Shaping a nanobody against a mixed polar and apolar surface of GreA

A protein surface made of short apolar patches and exposed loops poses a double chemical problem. A binder must cover the leucine, alanine and proline side chains closely enough to displace water, while supplying partners for any backbone groups and serine hydroxyls that it buries. The site considered here, on transcription elongation factor GreA from Candidatus Uhrbacteria, was of this kind. Nothing was measured in the laboratory: the structures were predicted, and each outcome was judged from the computed interface.

The target sequence, which may represent a single domain, was: MARLTSELERLEKIERAAAAAEVRRAGEMGDFSENAGYQAAKAHLRRVNARILSLQERLKTAIPIPSGASDGTVHIGSVVEVEIAGRVTTYEILGSQESDPSRGRISYLSPLGAALMGRATGEEIIAPSGAARIVSVR

The starting nanobody was: QVQLQESGGGLVQAGGSLRLSCAASGTLSNYEWAGWYRQAPGKEREFVATIIGRSSTNYADSVKGRFTISRDNAKNTVYLQMNSLKPEDTAVYYCAVARDFLSDDIYWGQGTQVTVSS

Folding the sequences together gives this model.
């Protein structure tokens, strides 16, 4: 509890602030949509925000979630890279019922979360609407 | 909105079998993802099994080899065959469907009680 609270405070006060400043600085340098530095800064801010939400959810449930999967399979708390239609998206598997896939957070109870559970790198989920391949599990 | 009605729950002895059915009010083939979940008193809802399309299945480790999810689109029904039941399988079982596996819009049934006595 105390360690999660301290890590959350550090992320909110230090890392998010720094990541947000990076986005502002990179945005001042030109065309936002085609600026590689700006896109990288936005991706970094999204990752920091996802980590903050994950810690907040863990504190609400009071359930310790191990970081990463020791056996290389998807569990609650895993960070999974998934390739869909040639695009790789990073998801964090939350131990709550809420999902926000546009922000890289999916519930273990969501359709995608449930389909990923227990799977390993290289496995594919094949569906009429398309396929999702697991690129990495952390 | 699709409505789901579970049936087939009840009391069963350990080692026994039950088959749960989930009848959909609309055209089930419009929902590529279907799943079964369960919740015991005082516990968080737990993933049990999913099926995507006709054959892409996934199971919780606790039920692998004992439970089988299937669907019959002609009958608008999702099934959960539960074999080798244990007291730990006692819970309310919920059916769920979604349009696809990337959807956040999940439609839930009302649940059916399964009780496994030792």
């Amino acid at each position: 509890m105390a360690r999660l609270t301290s890590e959350l405070e550090r992320l909110e006060k230090i890392e998010r602030a720094a990541a947000a400043a990076e986005v502002r600085r990179a945005g001042e340098m030109g065309d936002f949509s085609e600026n590689a530095g700006y896109q990288a800064a936005k991706a970094h801010l999204r990752r920091v925000n996802a980590r903050i939400l994950s810690l907040q959810e863990r504190l609400k449930t009071a359930i310790p979630i191990p970081s990463g999967a020791s056996d290389g399979t998807v569990h609650i708390g895993s960070v999974v890279e998934v390739e869909i239609a040639g695009r790789v998206t990073t998801y964090e598997i939350l131990g709550s019922q809420e999902s926000d896939p546009s922000r890289g957070r999916i519930s273990y109870l969501s359709p995608l979360g449930a389909a990923l559970m227990g799977r390993a790198t290289g496995e594919e989920i094949i569906a009429p609407s398309g396929a999702a391949r697991i690129v990495s599990v952390r | 909105q699709v409505q789901l009605q579970e049936s087939g729950g009840g009391l069963v002895q350990a080692g026994g079998s039950l088959r749960l059915s989930c009848a959909a009010s609309g055209t089930l083939s419009n929902y590529e993802w279907a799943g079964w979940y369960r919740q015991a008193p005082g516990k968080e809802r737990e993933f049990v099994a999913t099926i995507i399309g006709r054959s892409s299945t996934n199971y919780a480790d606790s039920v692998k080899g004992r439970f089988t999810i299937s669907r019959d689109n002609a009958k608008n029904t999702v099934y959960l065959q539960m074999n080798s039941l244990k007291p730990e399988d006692t819970a309310v079982y919920y059916c769920a469907v979604a349009r696809d596996f990337l959807s956040d819009d999940i439609y839930w049934g009302q649940g059916t009680q399964v009780t496994v006595s030792s």

Residues were numbered sequentially along each chain, without an antibody numbering scheme. In the starting model, the binder's CDR3 loop lay against target Pro111 and Leu112, CDR1 and CDR2 reached the target loop around Pro128, and the framework met target Tyr108, Leu109 and Ala114. Each step tested a mutation on the best design so far, termed the parent.

The first step, Ser56→Arg in CDR2, left predicted binding essentially unchanged. The serine had only grazed the target, whereas arginine rested on target Ile126 and hydrogen-bonded to the backbone of Ala127. The binder also shifted, losing hydrogen bonds from its Glu32 to target Ser129 and from its Trp33 to target Pro111. Gains and losses may have cancelled, and the mutation was not kept.

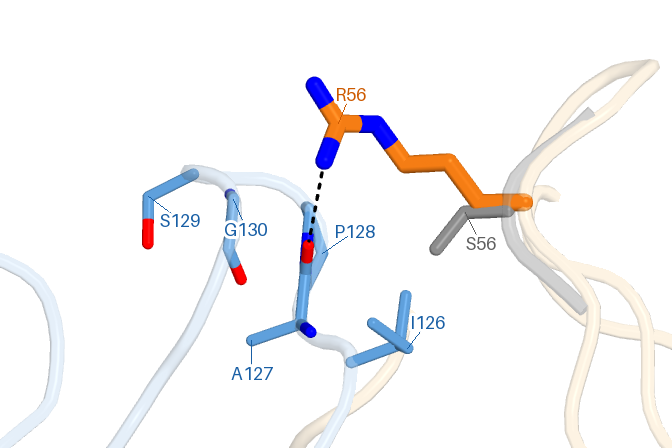
Ser56→Arg beside target Ile126 to Gly130, with the old binder laid onto the new pose, the old side chain gray, the new one orange and target residues blue. Throughout, dashed lines are the polar contacts of just the one model drawn; the text goes by what most predictions agree on, which may be fewer bonds.

Leu102→Phe in CDR3 was predicted to improve binding. Both side chains lay against target Ile84 and Leu112, so the larger, flat ring may have covered the same apolar patch more fully. The pose moved as well, bringing binder Arg45 against target Leu109, binder Ile52 against Pro128 and binder Phe101 against Pro111, at the cost of the same CDR1 hydrogen bonds as before. This variant became the parent.

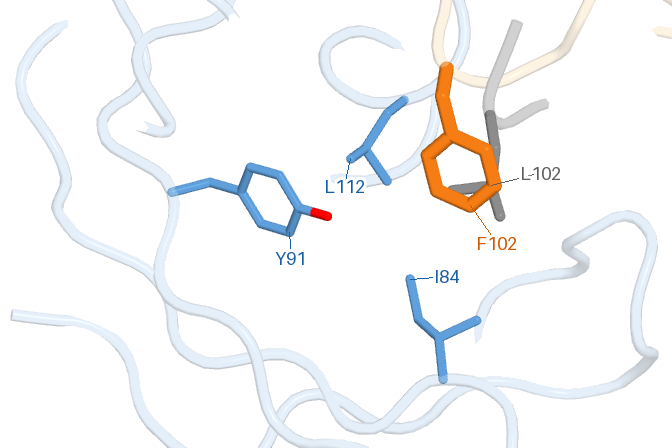
Leu102→Phe with target Ile84, Tyr91 and Leu112.

At the neighbouring CDR3 position, Phe101→Tyr greatly reduced predicted binding. The phenylalanine had bridged target Pro111, Leu112 and Ala115 in a helix and Ala127 and Pro128 in a loop. In a shifted pose, tyrosine hydrogen-bonded to the backbone of target Ile126 but no longer met Ala115. Accommodating a hydroxyl among these apolar residues probably cost more than the new bond returned.

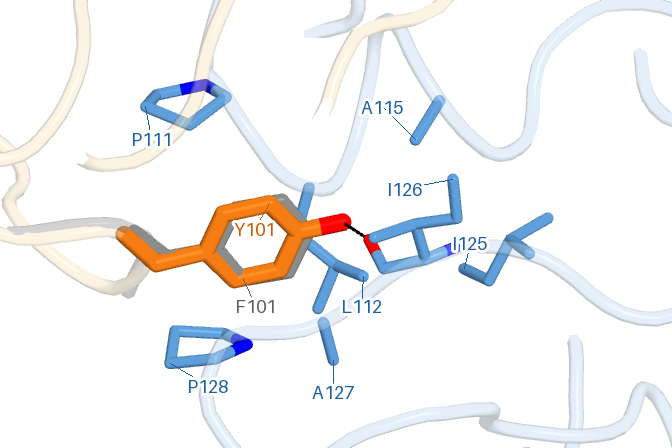
Phe101→Tyr with target Leu112, Ala115, Ile126 and Pro128, the old binder laid onto the new pose.

Phe101→Trp gave a much poorer predicted binder. The indole kept most of the phenyl ring's partners and reached target Ile125, but gave up Pro111. This suggested that the space between helix and loop favored a particular shape over additional apolar surface, and phenylalanine was retained.

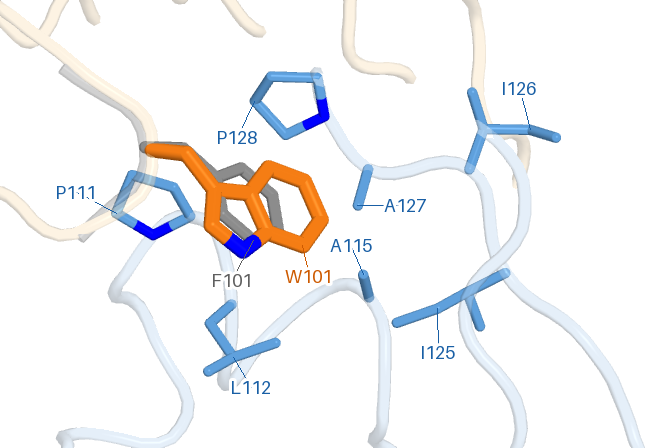
Phe101→Trp with target Pro111, Leu112, Ile125 and Pro128, the old binder laid onto the new pose.

With Ser103→Ile, also in CDR3, the nanobody was predicted to bind more weakly. Serine had skimmed target Ser110 and Pro111, and isoleucine made equally marginal contact with target Pro101 and Pro111. Binder Phe102 and Asp104 gained contacts, but binder Phe101 lost target Ala115 and binder Ile106 lost Leu109. The branched side chain may have disturbed the loop without finding a surface to bury.

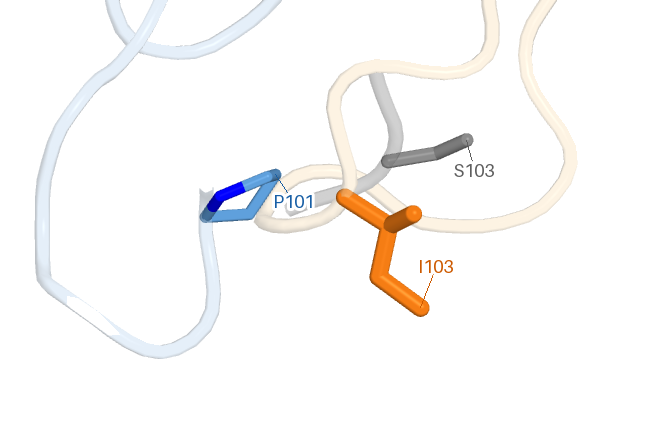
Ser103→Ile beside target Pro101.

Ile52→Arg in CDR2 was predicted to impair binding. Isoleucine had lain along target Ile126, Ala127 and Pro128, of which arginine retained only the proline. Binder Glu32 also lost its contact with that proline. A compact hydrocarbon seemed better suited to this uncharged stretch than a long chain ending in a charge, and the parent stood.

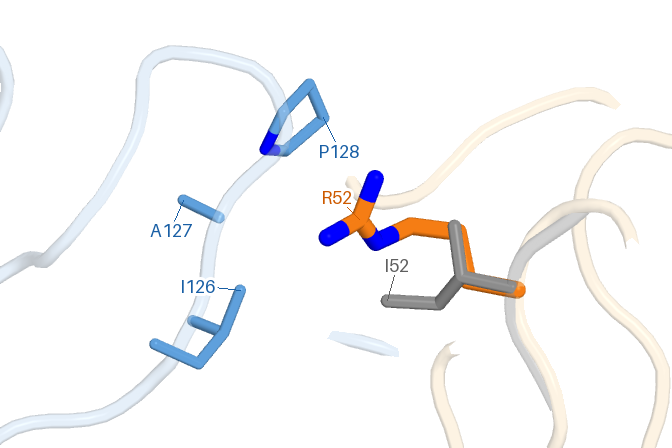
Ile52→Arg with target Ile126, Ala127 and Pro128, the old binder laid onto the new pose.

Ser56→Lys produced a better predicted binder. Where serine had scarcely reached target Ile126, lysine lay across Ile126 and Pro128 and hydrogen-bonded to the proline's backbone, although binder Glu32 lost contact with that residue. Lysine's methylene chain and terminal amine plausibly suited an apolar surface next to an exposed carbonyl. Arginine had offered similar chemistry without benefit, but it bonded to a different carbonyl and was tested in an earlier parent, so the cause of the difference remained uncertain. Lys56 was carried forward with Phe102.

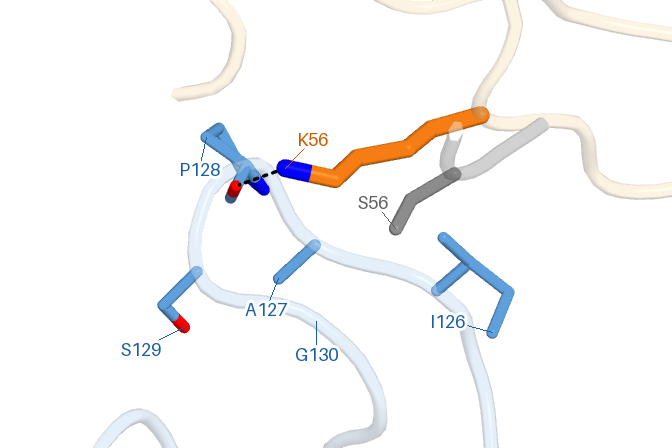
Ser56→Lys beside target Ile126 to Gly130.

Predicted binding was about the same after Tyr31→Phe in CDR1. Neither ring made persistent contact with the target, so removing the hydroxyl presumably altered little at the interface. The parent kept its tyrosine.

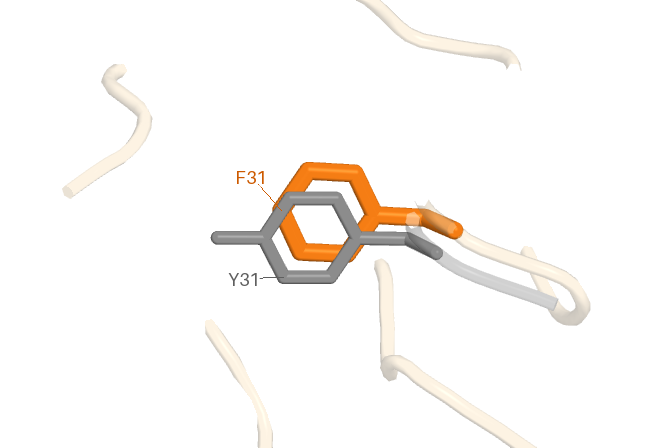
Tyr31→Phe, with no target residue near enough to be drawn.

Asn58→Phe in CDR2 sharply reduced predicted binding. Asparagine had rested against target Ile126 and hydrogen-bonded to its backbone, while the ring settled against target Ala115 and Arg119. Among the surrounding changes, binder Ile52 lost target Ala127, and binder Lys56 gained a bond to that alanine but no longer lay on Pro128. The position appeared to favor a small polar group, and the mutation was discarded.

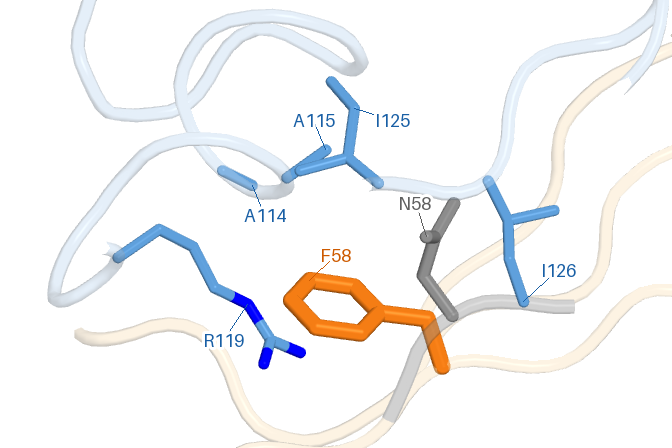
Asn58→Phe with target Ala115, Arg119 and Ile126.

Phe101→Pro was predicted to impair binding severely. In the parent, Phe101 combined its ring contacts with a main-chain hydrogen bond to the backbone of target Leu112. The variant could not be placed reliably on the target, so its contacts were unknown. Proline lacks both an aromatic ring and a backbone NH, and it restricts loop geometry; any of these could have contributed.

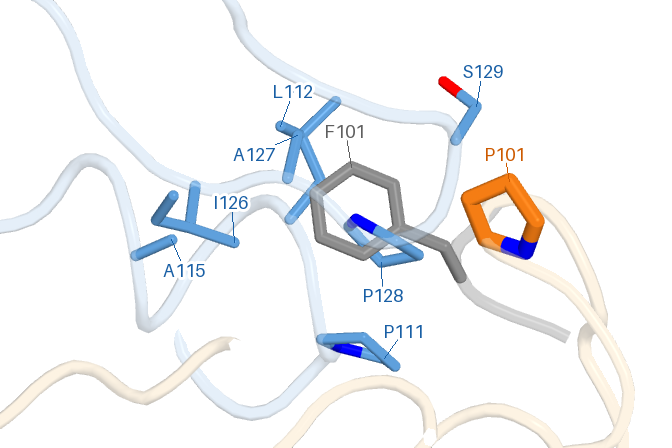
Phe101→Pro with target Pro111, Leu112, Ala115 and Pro128.

Ala98→Ile, near the base of CDR3, yielded a far poorer predicted binder. Alanine had lightly touched target Pro111, and no dependable arrangement of the complex emerged with isoleucine. There may have been too little room for a branched side chain, although no contacts were available to confirm this.

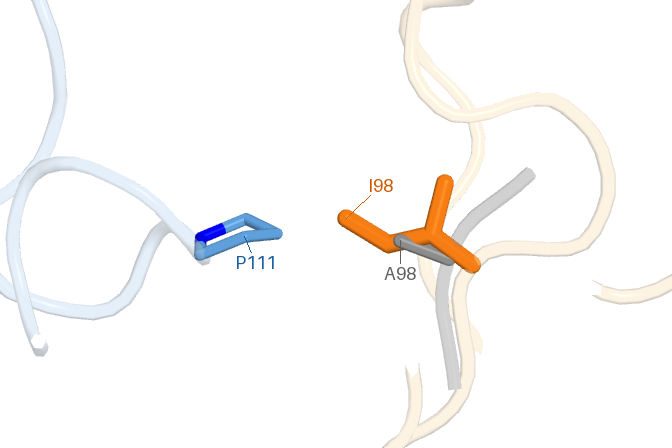
Ala98→Ile beside target Pro111, the variant laid onto the earlier design's pose.

After Phe102→Ile, the design was predicted to bind much more weakly. Isoleucine still met target Leu112 but no longer reached Ile84, which both phenylalanine and the original leucine had contacted. Because leucine and isoleucine are isomers, this pointed to reach and branching as more important than apolar character alone.

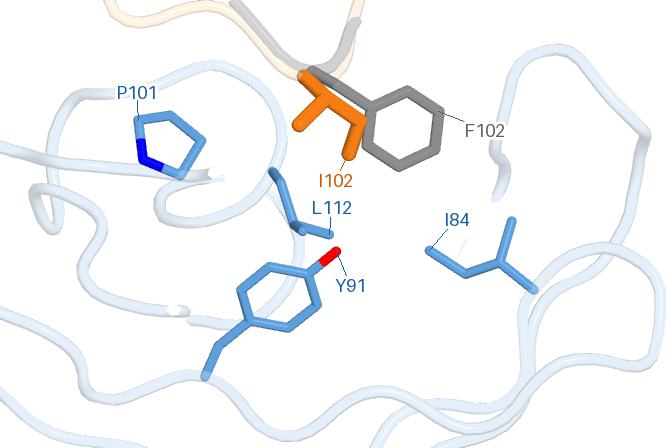
Phe102→Ile with target Ile84, Tyr91, Pro101 and Leu112.

Phe102→Asn reduced predicted binding. The short amide lost target Ile84 and only brushed target Pro101 and Leu112, probably leaving the apolar patch poorly covered. The contacts did not explain why this polar residue was less damaging than isoleucine. Phe102 remained in the parent.

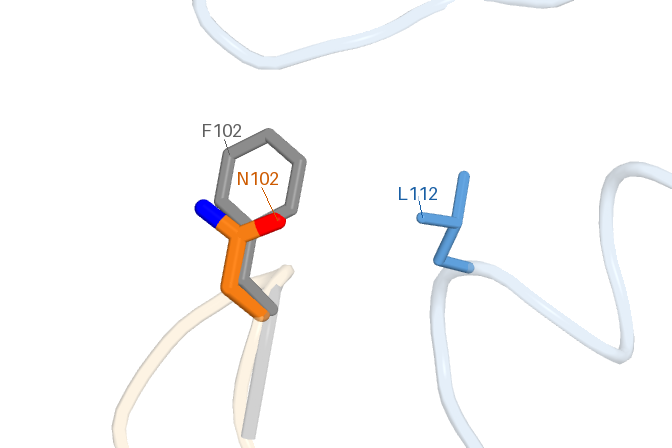
Phe102→Asn beside target Leu112, the old binder laid onto the new pose.

Phe101→Ile caused a large fall in predicted binding. Isoleucine preserved the backbone bond and the contacts with target Pro111 and Leu112, but lost Ala115, Ala127 and Pro128. Binder Lys56 also ceased to lie on Pro128, and binder Asn58 lost its bond to target Ile126. The side chain was apparently too short to span helix and loop, and the backbone bond did not compensate.

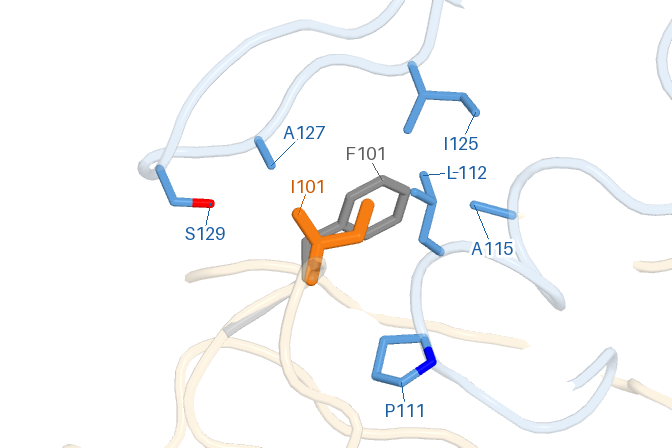
Phe101→Ile with target Pro111, Leu112, Ala115 and Ala127, the old binder laid onto the new pose.

The Phe101→Leu variant was a poorer predicted binder than the parent. Leucine kept the backbone bond and all of the ring's partners except target Ala115, which may explain why it fared less badly than isoleucine. Elsewhere, binder Ile106 and Trp108 came away from target Leu109, and binder Asp104 lost its bond to Ser99. The mutation was not adopted.

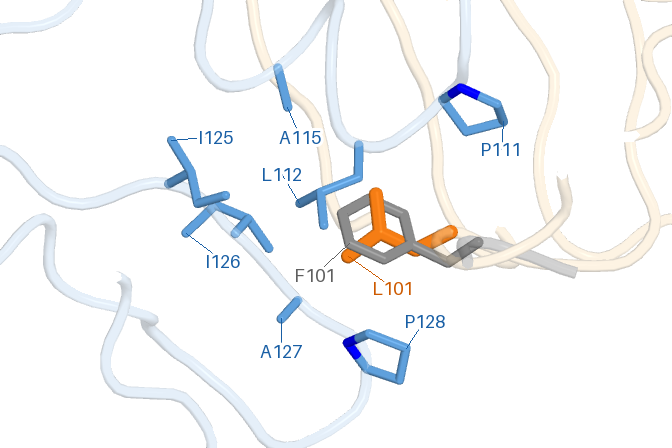
Phe101→Leu with target Pro111, Leu112, Ala115, Ala127 and Pro128.

Ile52→Trp was predicted to weaken binding greatly. In this parent, isoleucine touched target Ala127 and Pro128, whereas tryptophan met only Pro128. Binder Lys56 lost both its hydrogen bond and its apolar contact with that proline, and gains elsewhere did not offset the damage. The bulky indole may have crowded CDR2 away from the target loop.

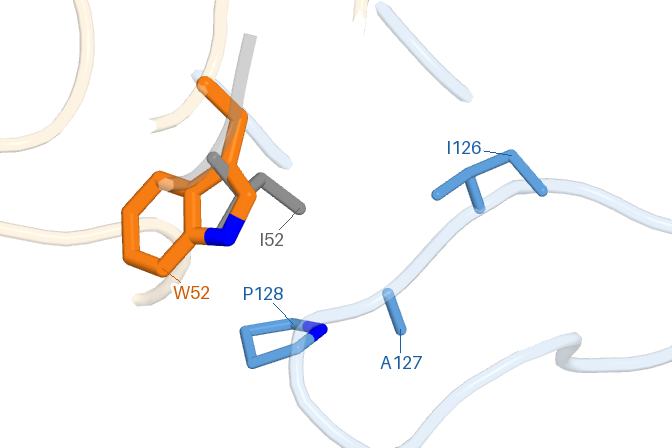
Ile52→Trp with target Ile126, Ala127 and Pro128.

Asp104→Gln in CDR3 improved predicted binding. Aspartate had hydrogen-bonded to target Ser99 and rested on Pro101. Glutamine lay against target Ser99, Pro101 and Ile106, and bonded to Ser110 and the backbone of Ser107. Longer, neutral and able to donate as well as accept hydrogen bonds, it was probably easier to bury here than a carboxylate. Further away, binder Asn58 exchanged target Ile126 for a bond to Arg119, binder Ile52 regained Ile126, and the backbone of binder Arg45 bonded to target Tyr108. The variant became the parent.

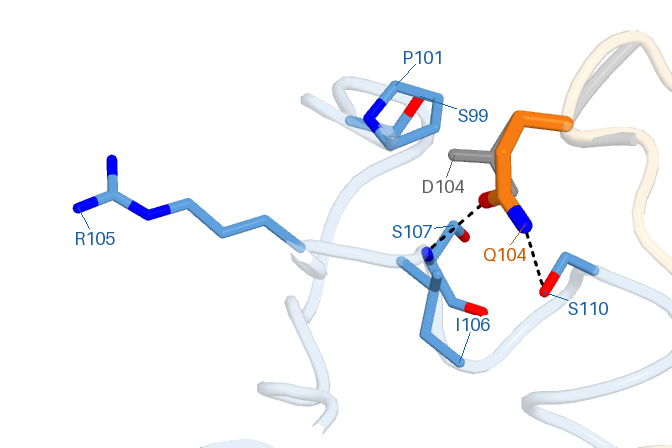
Asp104→Gln with target Ser99, Pro101, Ile106, Ser107 and Ser110.

Phe101→Trp, repeated on this parent, reduced predicted binding, though less steeply than before. The indole again traded target Pro111 for Ile125, while the backbone bond to Leu112 persisted. Binder Asn58 returned from target Arg119 to Ile126, and the contacts just gained by binder Arg45 and Ile52 disappeared. A loss in both backgrounds supported the inference that tryptophan fitted this space less well than phenylalanine.

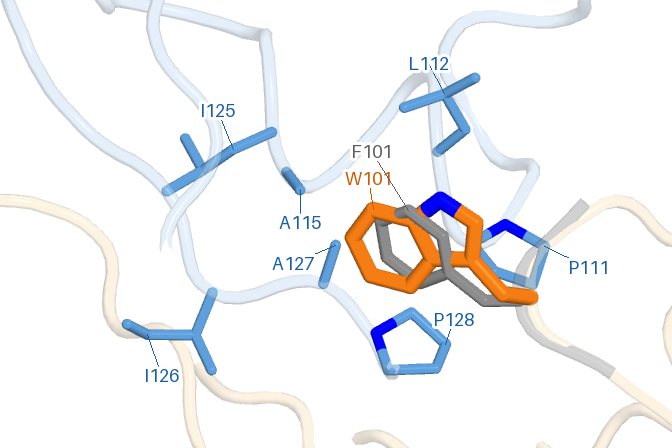
Phe101→Trp with target Pro111, Leu112, Ala115, Ile125 and Pro128.

The best design overall therefore carried Ser56→Lys + Leu102→Phe + Asp104→Gln. It was predicted to bind far more tightly than the starting nanobody, and its interface was modelled with confidence.

Its sequence was: QVQLQESGGGLVQAGGSLRLSCAASGTLSNYEWAGWYRQAPGKEREFVATIIGRSKTNYADSVKGRFTISRDNAKNTVYLQMNSLKPEDTAVYYCAVARDFFSQDIYWGQGTQVTVSS

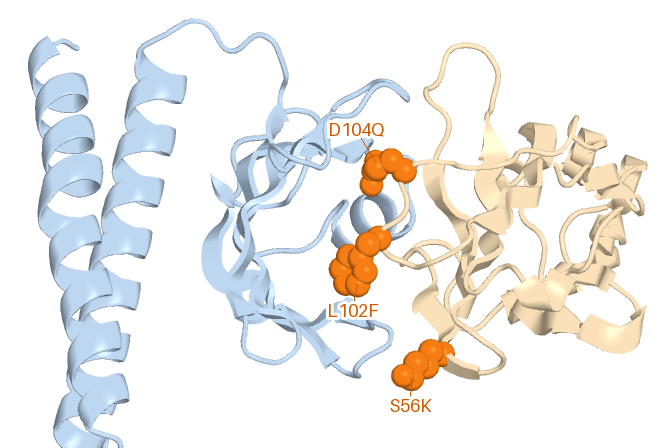
The whole final complex, with the target pale blue, the binder pale orange and the side chains that differ from the start as orange spheres.

Taken together, the predictions favored an interface centred on CDR3, with phenylalanine at binder positions 101 and 102. The former bridged the target's Pro111 to Ala115 helical segment and its Ala127 to Pro128 loop while bonding to the Leu112 backbone, and the latter reached target Ile84. Around this core, they favored a compact apolar residue at binder position 52 and polar side chains of suitable reach: lysine at 56 for the target Pro128 carbonyl, asparagine at 58 for target Ile126 or Arg119, and glutamine at 104 for target Ser107 and Ser110. Framework residues Tyr37, Arg45 and Trp108 covered target Leu109 in the final model, although their contribution was not tested.

The predictions disfavored every replacement tried for binder Phe101, isoleucine or asparagine at 102, arginine or tryptophan at 52, phenylalanine at 58, and isoleucine in place of the small residues at 98 and 103. Added bulk or a new hydrogen bond was not sufficient in itself, and seemed to help only where the side chain's shape and polarity matched the surface it faced.